# Mutating a minibinder against a Coleophoma deaminase domain protein

The target is a CMP/dCMP-type deaminase domain-containing protein from Coleophoma.

Target sequence: MAARSLTATHLNLIEVANKTIDAVPPHSTTEARTTDHTCAAAALASDGRIFTGVNMFHYSTSLCAENTVLAKAAEAGVASAYSPGLARPTEESPVAEAEQRPAELVLMVAVLSEGRGVISPCGRCRQIMVDYHPGIEVLVLDSDTGDIKAVGIKDLLPYAWVPKKW

Starting binder: QNLFERLLKSFDKYPRYIVQILKFMKDYLLDIKRDPGASKEEVKEAKKDVYQYVKQLRDEFKDHPKIIKLLKEILEVLYQ

A model of the two together, with the target as the first chain:
Amino acid sequence: MAARSLTATHLNLIEVANKTIDAVPPHSTTEARTTDHTCAAAALASDGRIFTGVNMFHYSTSLCAENTVLAKAAEAGVASAYSPGLARPTEESPVAEAEQRPAELVLMVAVLSEGRGVISPCGRCRQIMVDYHPGIEVLVLDSDTGDIKAVGIKDLLPYAWVPKKW
Amino acid sequence: QNLFERLLKSFDKYPRYIVQILKFMKDYLLDIKRDPGASKEEVKEAKKDVYQYVKQLRDEFKDHPKIIKLLKEILEVLYQ
Repeated sequence: MAARSLTATHLNLIEVANKTIDAVPPHSTTEARTTDHTCAAAALASDGRIFTGVNMFHYSTSLCAENTVLAKAAEAGVASAYSPGLARPTEESPVAEAEQRPAELVLMVAVLSEGRGVISPCGRCRQIMVDYHPGIEVLVLDSDTGDIKAVGIKDLLPYAWVPKKW
Repeated sequence: QNLFERLLKSFDKYPRYIVQILKFMKDYLLDIKRDPGASKEEVKEAKKDVYQYVKQLRDEFKDHPKIIKLLKEILEVLYQ
């Protein structure tokens, strides 16, 4: 089966992530620093909303850009495996039940500030995403070919630990 | 501004993304040429839109073999 190229939706989300990190003022490269922002992420919800965030690179513990995006989506009522989310109001049209279903995240991408590259999520983020959004696709760089691919989160964490309900 | 113009402008310094845009451009052409609902005029307009970017990019990336290969592939699709 021939592989399809990235779609316009994929390319638009990369552009949004790039714009997100471009908007963060650069730090001086000549000064020691204990925190900064080195990457950004963007995620697309099924209702068309886009959520963005940057990382916190910090010696005590780092926070990946994907995590800030997931938190923003949750605050905005986007559903996950652990939360039913909030249905968005429609234009006074109650007839379509699918229009009343809460949105869920469908696509995630992260990019570096240096070199402007799409990066794969770290292992911690892979576990968080597979738990919260098992149906999400992630844009990753295939370092062997240089191609960017959309892959399901489950393919990025085979044999993932499965949290028990207690 | 159309989608290709915006994307090419946003990624003009990054050959990796130009490759991805060109692959998308080729698939776009193939999809519309194979769409039984697309009129001959719609196919002609799509070819015209893509051709203008092919000419521009051949000059800009003349020394980039992977980009040149993709541009030739797009030209082959355009001539059918």

All structures and changes in binding described here are computed predictions, and none has been checked by measurement.

## The binder's second helix and the loop before it

The first variant mutates the binder's Tyr14 to Val and Phe24 to Lys. Tyr14, in a loop, rests against target Arg116, while Phe24, in the second helix, lies on target Thr7, Ala8 and Leu11. The prediction is a much worse binder, so the starting design remains the incumbent, the design each mutation is made on. No reliable pose emerges. A charge beside Leu11 may be costly, but the loss of Tyr14 could also contribute.

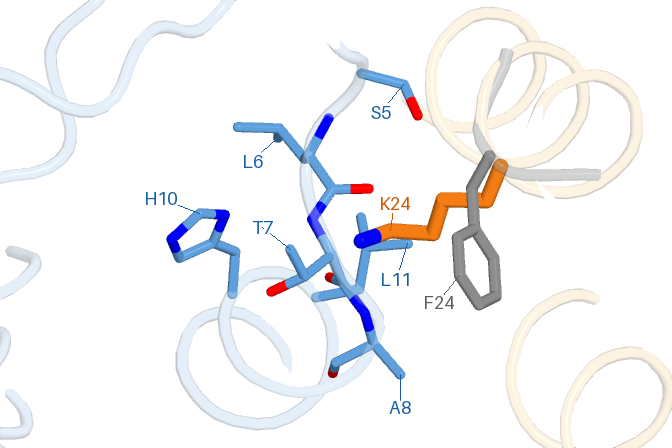
Phe24 to Lys laid onto the earlier pose, with the old side chain gray, the new one orange, and target residues including Thr7, Ala8 and Leu11 blue. In every panel, a dashed line is a polar contact in that particular model; a bond that most other predictions lack is treated as absent in the text.

Next, Phe24 to Trp alone enlarges the ring facing that same patch. Binding is expected to fall sharply relative to the incumbent. The model cannot place this variant with confidence, perhaps because the site has no room for an indole.

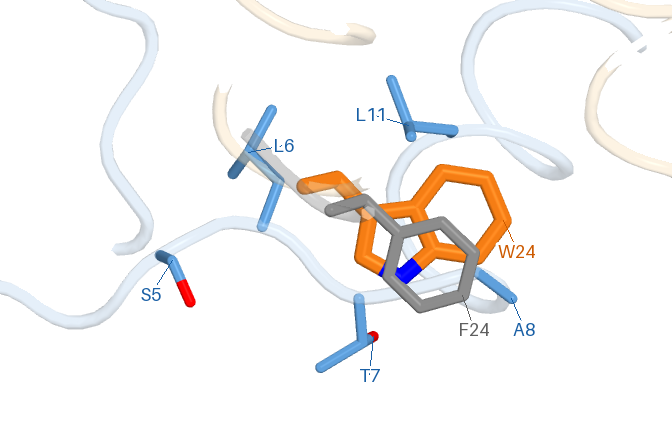
Phe24 to Trp near target Thr7, Ala8 and Leu11.

Tyr17 to Leu replaces a second-helix residue that touches target Ile14, Arg116, Val118 and Ile148 and hydrogen-bonds to the backbone of Arg116 and Val118. The modelled interaction keeps about the strength of the incumbent, which stays. Leu17 holds on to Ile14 alone, while binder Tyr14 gains contact with target Gly115. The contacts do not readily explain why so large a loss costs so little.

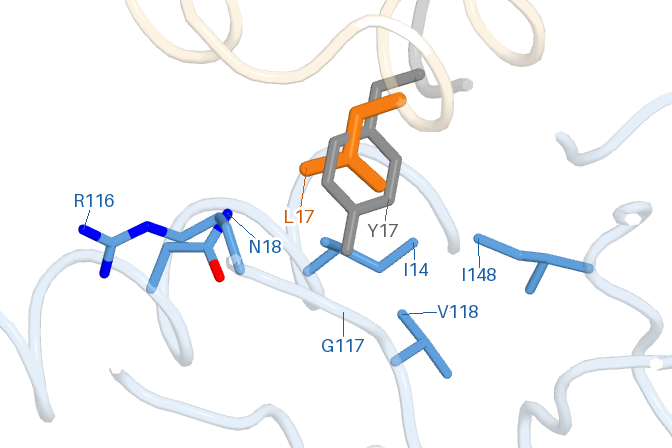
Tyr17 to Leu among target Ile14, Arg116, Val118 and Ile148.

Farther along the helix, Ile21 to Thr comes with Asp31 to Asn. Ile21 grazes target Leu11, and Asp31 forms a salt bridge with target Arg4. With both mutations, the complex is predicted to be less stable. No dependable pose results. Either the added polarity near Leu11 or the removed charge could be responsible.

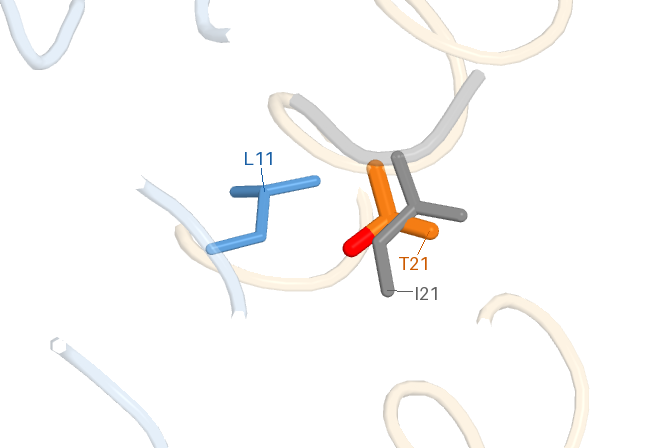
Ile21 to Thr beside target Leu11.

Another variant pairs Ile21 to Ala with Asp27 to Ile. Besides shortening the neighbour of target Leu11, it replaces an aspartate that leans on target Arg4 and hydrogen-bonds to Ser5, including its backbone. Predicted affinity drops steeply, and the binder's placement is uncertain. An isoleucine side chain cannot make those hydrogen bonds, though that loss cannot be separated from the trimming of Ile21.

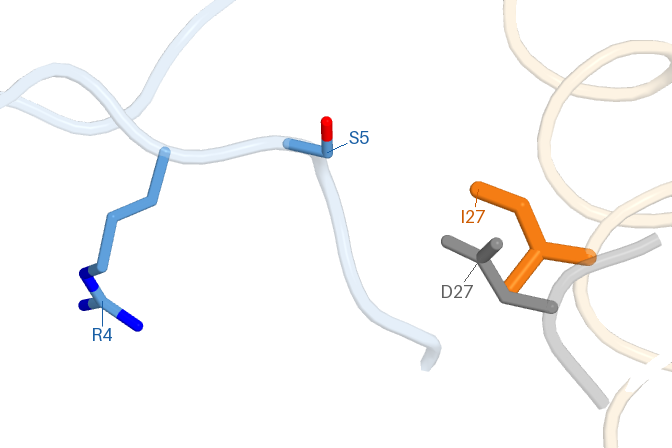
Asp27 to Ile beside target Arg4 and Ser5.

## Both binder helices and the target's N-terminal region

Leu7 to Glu and Lys23 to Ile alter both helices at once. Leu7, in the first, packs against target Leu11. Lys23 makes a salt bridge with target Asp147 and a backbone hydrogen bond with Ser5. Under these mutations, computed affinity goes far down, and no convincing pose is found. Both plausibly mismatch their surroundings, with an acid facing a leucine and a hydrocarbon facing an aspartate.

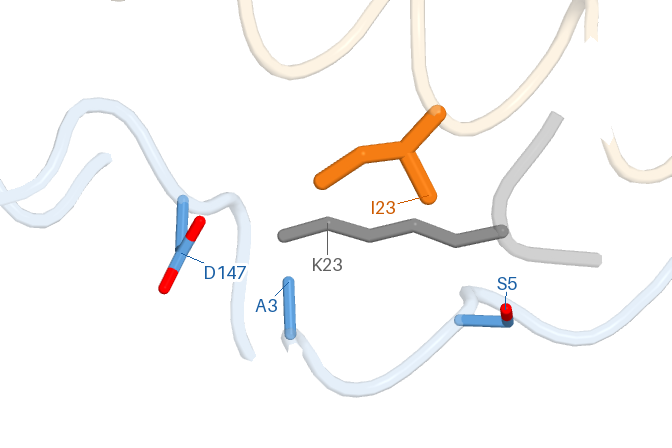
Lys23 to Ile near target Ser5 and Asp147.

Leu7 to Val, on its own, puts a shorter hydrophobic side chain opposite target Leu11. The model reports a worse binder. Val7 only brushes Leu11, and although binder Phe11 now touches that residue, binder Arg16 loses target Leu141. Leucine's reach seems to matter as well as its hydrophobicity.

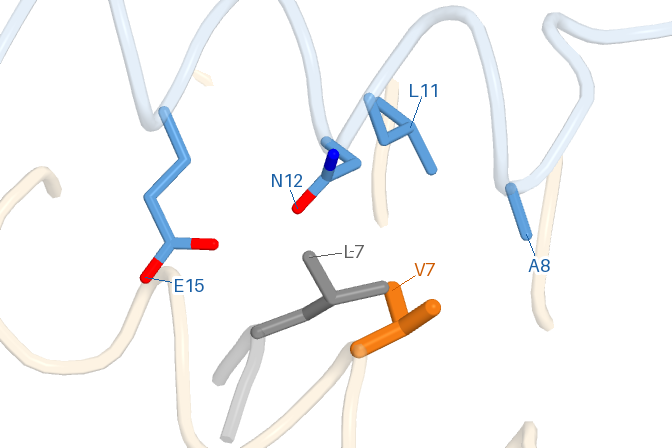
Leu7 to Val near target Ala8, Leu11, Asn12 and Glu15.

Tyr17 to Gln is combined with Gln20 to Ser. Tyr17 spans target Ile14, Arg116, Val118 and Ile148, and Gln20, a helical turn away, contacts target Leu6 and Ile148. Binding is expected to decrease relative to the incumbent. There is no trustworthy pose, but two smaller polar side chains would probably cover less of this largely hydrophobic surface.

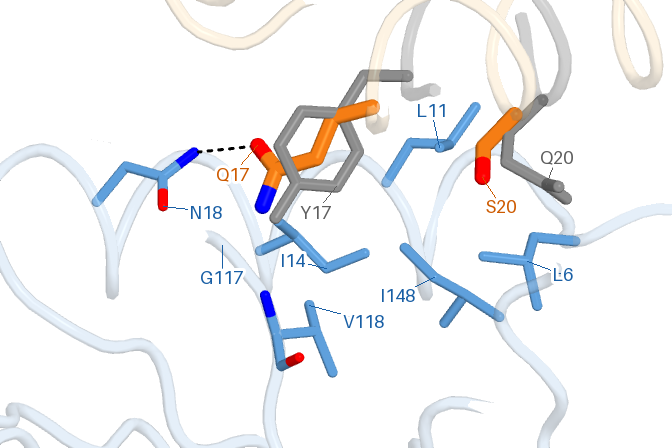
Tyr17 to Gln and Gln20 to Ser near target Leu6, Ile14, Val118 and Ile148.

Phe24 to Ala reduces the side chain over target Thr7, Ala8 and Leu11 to a methyl group. The predicted interaction loses much of its strength against the incumbent. The pose is again unresolved. Together with the tryptophan result, this suggests a site with both a lower and an upper size limit.

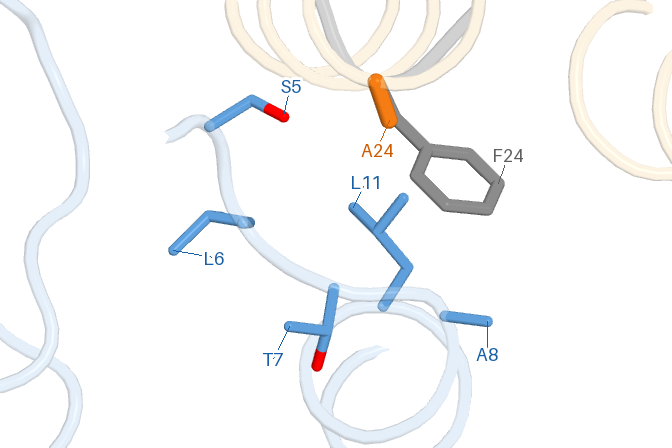
Phe24 to Ala laid onto the earlier pose, near target Thr7, Ala8 and Leu11.

## The target's Arg116 loop, Asp147 strand and Leu11 helix

Arg16 to His changes a residue near the start of the binder's second helix that rests on target Leu141. Assuming the binder acquires it, the complex is predicted to be more stable, and this variant becomes the incumbent. His16 hydrogen-bonds to the backbone of target Arg116, and binder Arg6 gains packing against target Glu15. The new bond may help, as may removing a positive charge near Arg116.

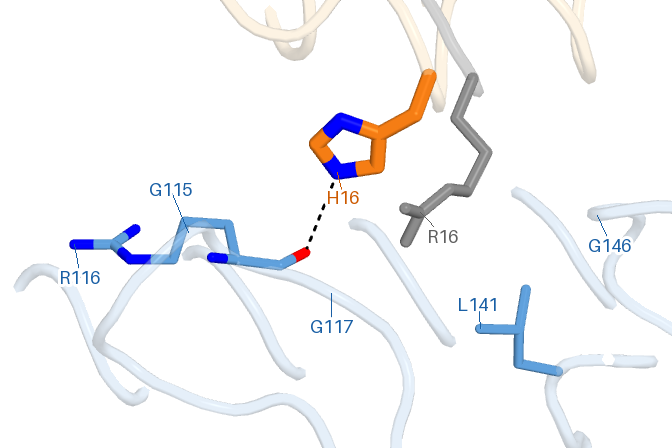
Arg16 to His near target Gly115, Arg116, Gly117 and Leu141.

On this background, Ser10 to Pro is paired with Lys23 to Gln. Ser10, in the first helix, touches and hydrogen-bonds to target Glu15, while Lys23 engages target Asp147 and Ser5. Predicted affinity decreases greatly, with no credible pose. Proline tends to break helices and glutamine cannot form a salt bridge, so either might be the cause.

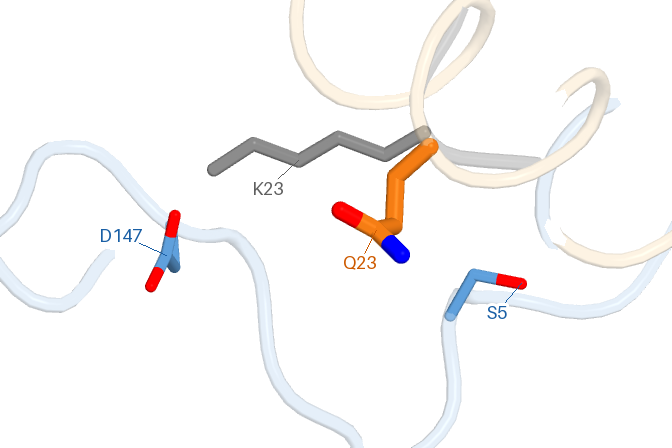
Lys23 to Gln near target Ser5 and Asp147.

The next variant carries Phe24 to Val and Tyr28 to Glu. Phe24 covers target Thr7, Ala8 and Leu11, whereas Tyr28, a turn farther on, has no consistent target contact. Under this pair, computed affinity goes up, and the variant takes over as incumbent, with His16 retained.

Val24 keeps the ring's partners and adds target Leu6, while Glu28 just reaches target Ala8. Binder Leu7 gains target Glu15, and binder Gln20 gains contact with target Asp147 and a hydrogen bond to the Ile148 backbone. Hydrogen bonds involving backbone atoms disappear between binder His16 and target Arg116, binder Tyr17 and target Val118, and binder Lys23 and target Ser5. Valine may be large enough to fill the site yet compact enough to let the helix resettle, but neither mutation is tested alone.

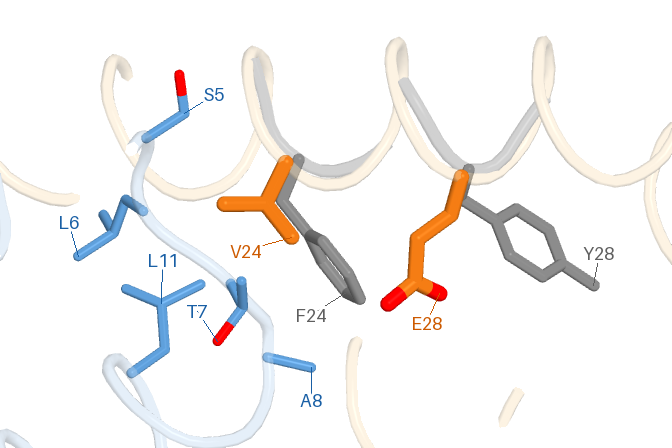
Phe24 to Val and Tyr28 to Glu near target Leu6, Thr7, Ala8 and Leu11.

Leu7 to His replaces a side chain that now lies against target Leu11 and Glu15. The result is predicted to be a far worse binder. His7 keeps both partners and even hydrogen-bonds to Glu15, and binder Tyr14 picks up target Gly115. However, binder Ser10 stops packing on Glu15, and binder Phe11 loses target Ile14 and Glu15. The polar ring appears to buy its bond by disturbing the packing of the first helix.

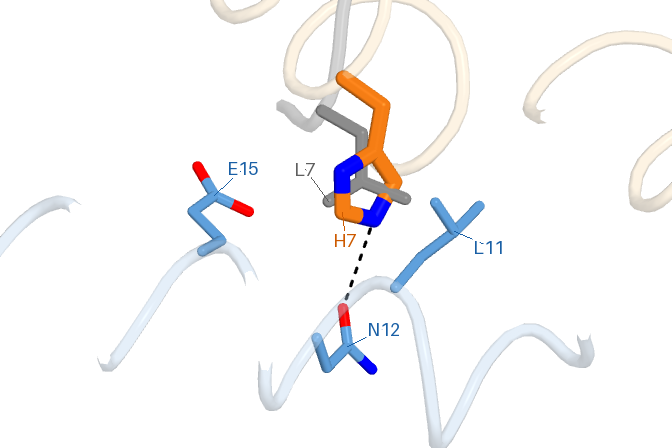
Leu7 to His near target Leu11, Asn12 and Glu15.

Tyr17 to Val removes a ring that still touches target Ile14, Arg116, Val118 and Ile148 and hydrogen-bonds to the Arg116 backbone. Binding is expected to decrease sharply relative to the incumbent. Val17 reaches only Ile148, binder Phe11 loses target Asn18, and binder Gln20 loses its hydrogen bond to target Asp147. Valine is probably too short to bridge the target's helix and loop.

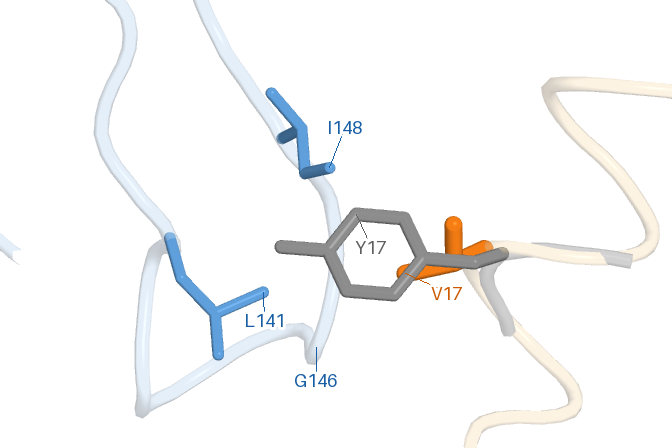
Tyr17 to Val, with the old binder laid onto the new pose, near target Leu141, Gly146 and Ile148.

Tyr17 to Leu returns, replacing those same tyrosine contacts in a binder that now carries His16, Val24 and Glu28. The modelled interaction loses strength against the incumbent. Leu17 merely skims target Asn18, Arg116 and Ile148, while binder Tyr14 again gains target Gly115. This mutation was roughly neutral in the starting design, so the value of the tyrosine seems to depend on the rest of the binder.

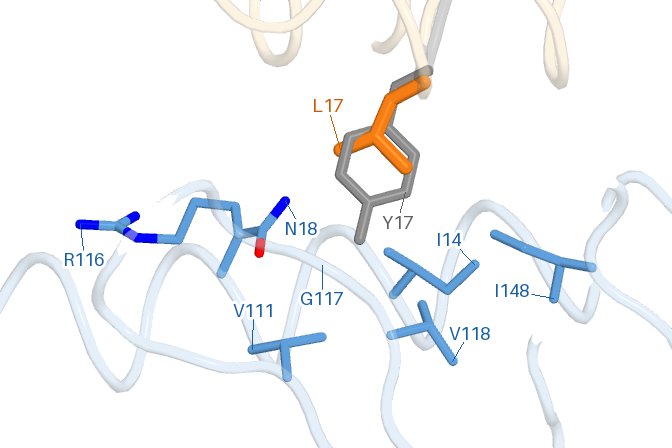
Tyr17 to Leu among target Ile14, Asn18, Arg116, Val118 and Ile148.

## The interface as a whole

The best design carries Arg16 to His, Phe24 to Val and Tyr28 to Glu. It has a confidently modelled interface and is predicted to bind far better than the starting design.

Final binder: QNLFERLLKSFDKYPHYIVQILKVMKDELLDIKRDPGASKEEVKEAKKDVYQYVKQLRDEFKDHPKIIKLLKEILEVLYQ

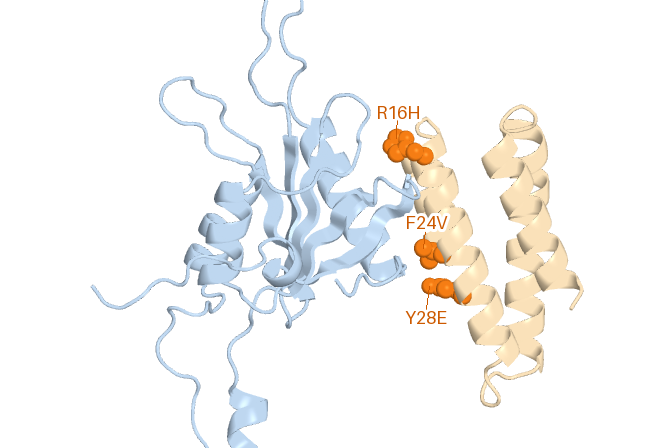
The final complex, with the target pale blue, the binder pale orange and side chains that differ from the start as orange spheres.

The predictions favor hydrophobic side chains of suitable size around target Leu11: leucine at binder position 7, isoleucine at 21 and valine at 24, the last seen only alongside Glu28. They also favor tyrosine at 17, which links target Ile14, Arg116, Val118 and Ile148. Histidine is preferred to arginine at 16, although it has no steady target contact in the final model.

Polar partners surround this core. Binder Arg6 and Ser10 engage target Glu15, and binder Gln20 and Lys23 engage target Asp147, while binder Phe11 and Tyr14 cover target Ile14 and Arg116, respectively. None of these is mutated alone, so their individual importance is less certain.

The predictions argue against tryptophan or alanine at 24, valine or histidine at 7, and smaller aliphatic side chains at 17 in the final design. More tentatively, since the evidence comes from paired mutations, they discourage charges facing target Leu11, proline in the first helix and loss of the positive charge at 23.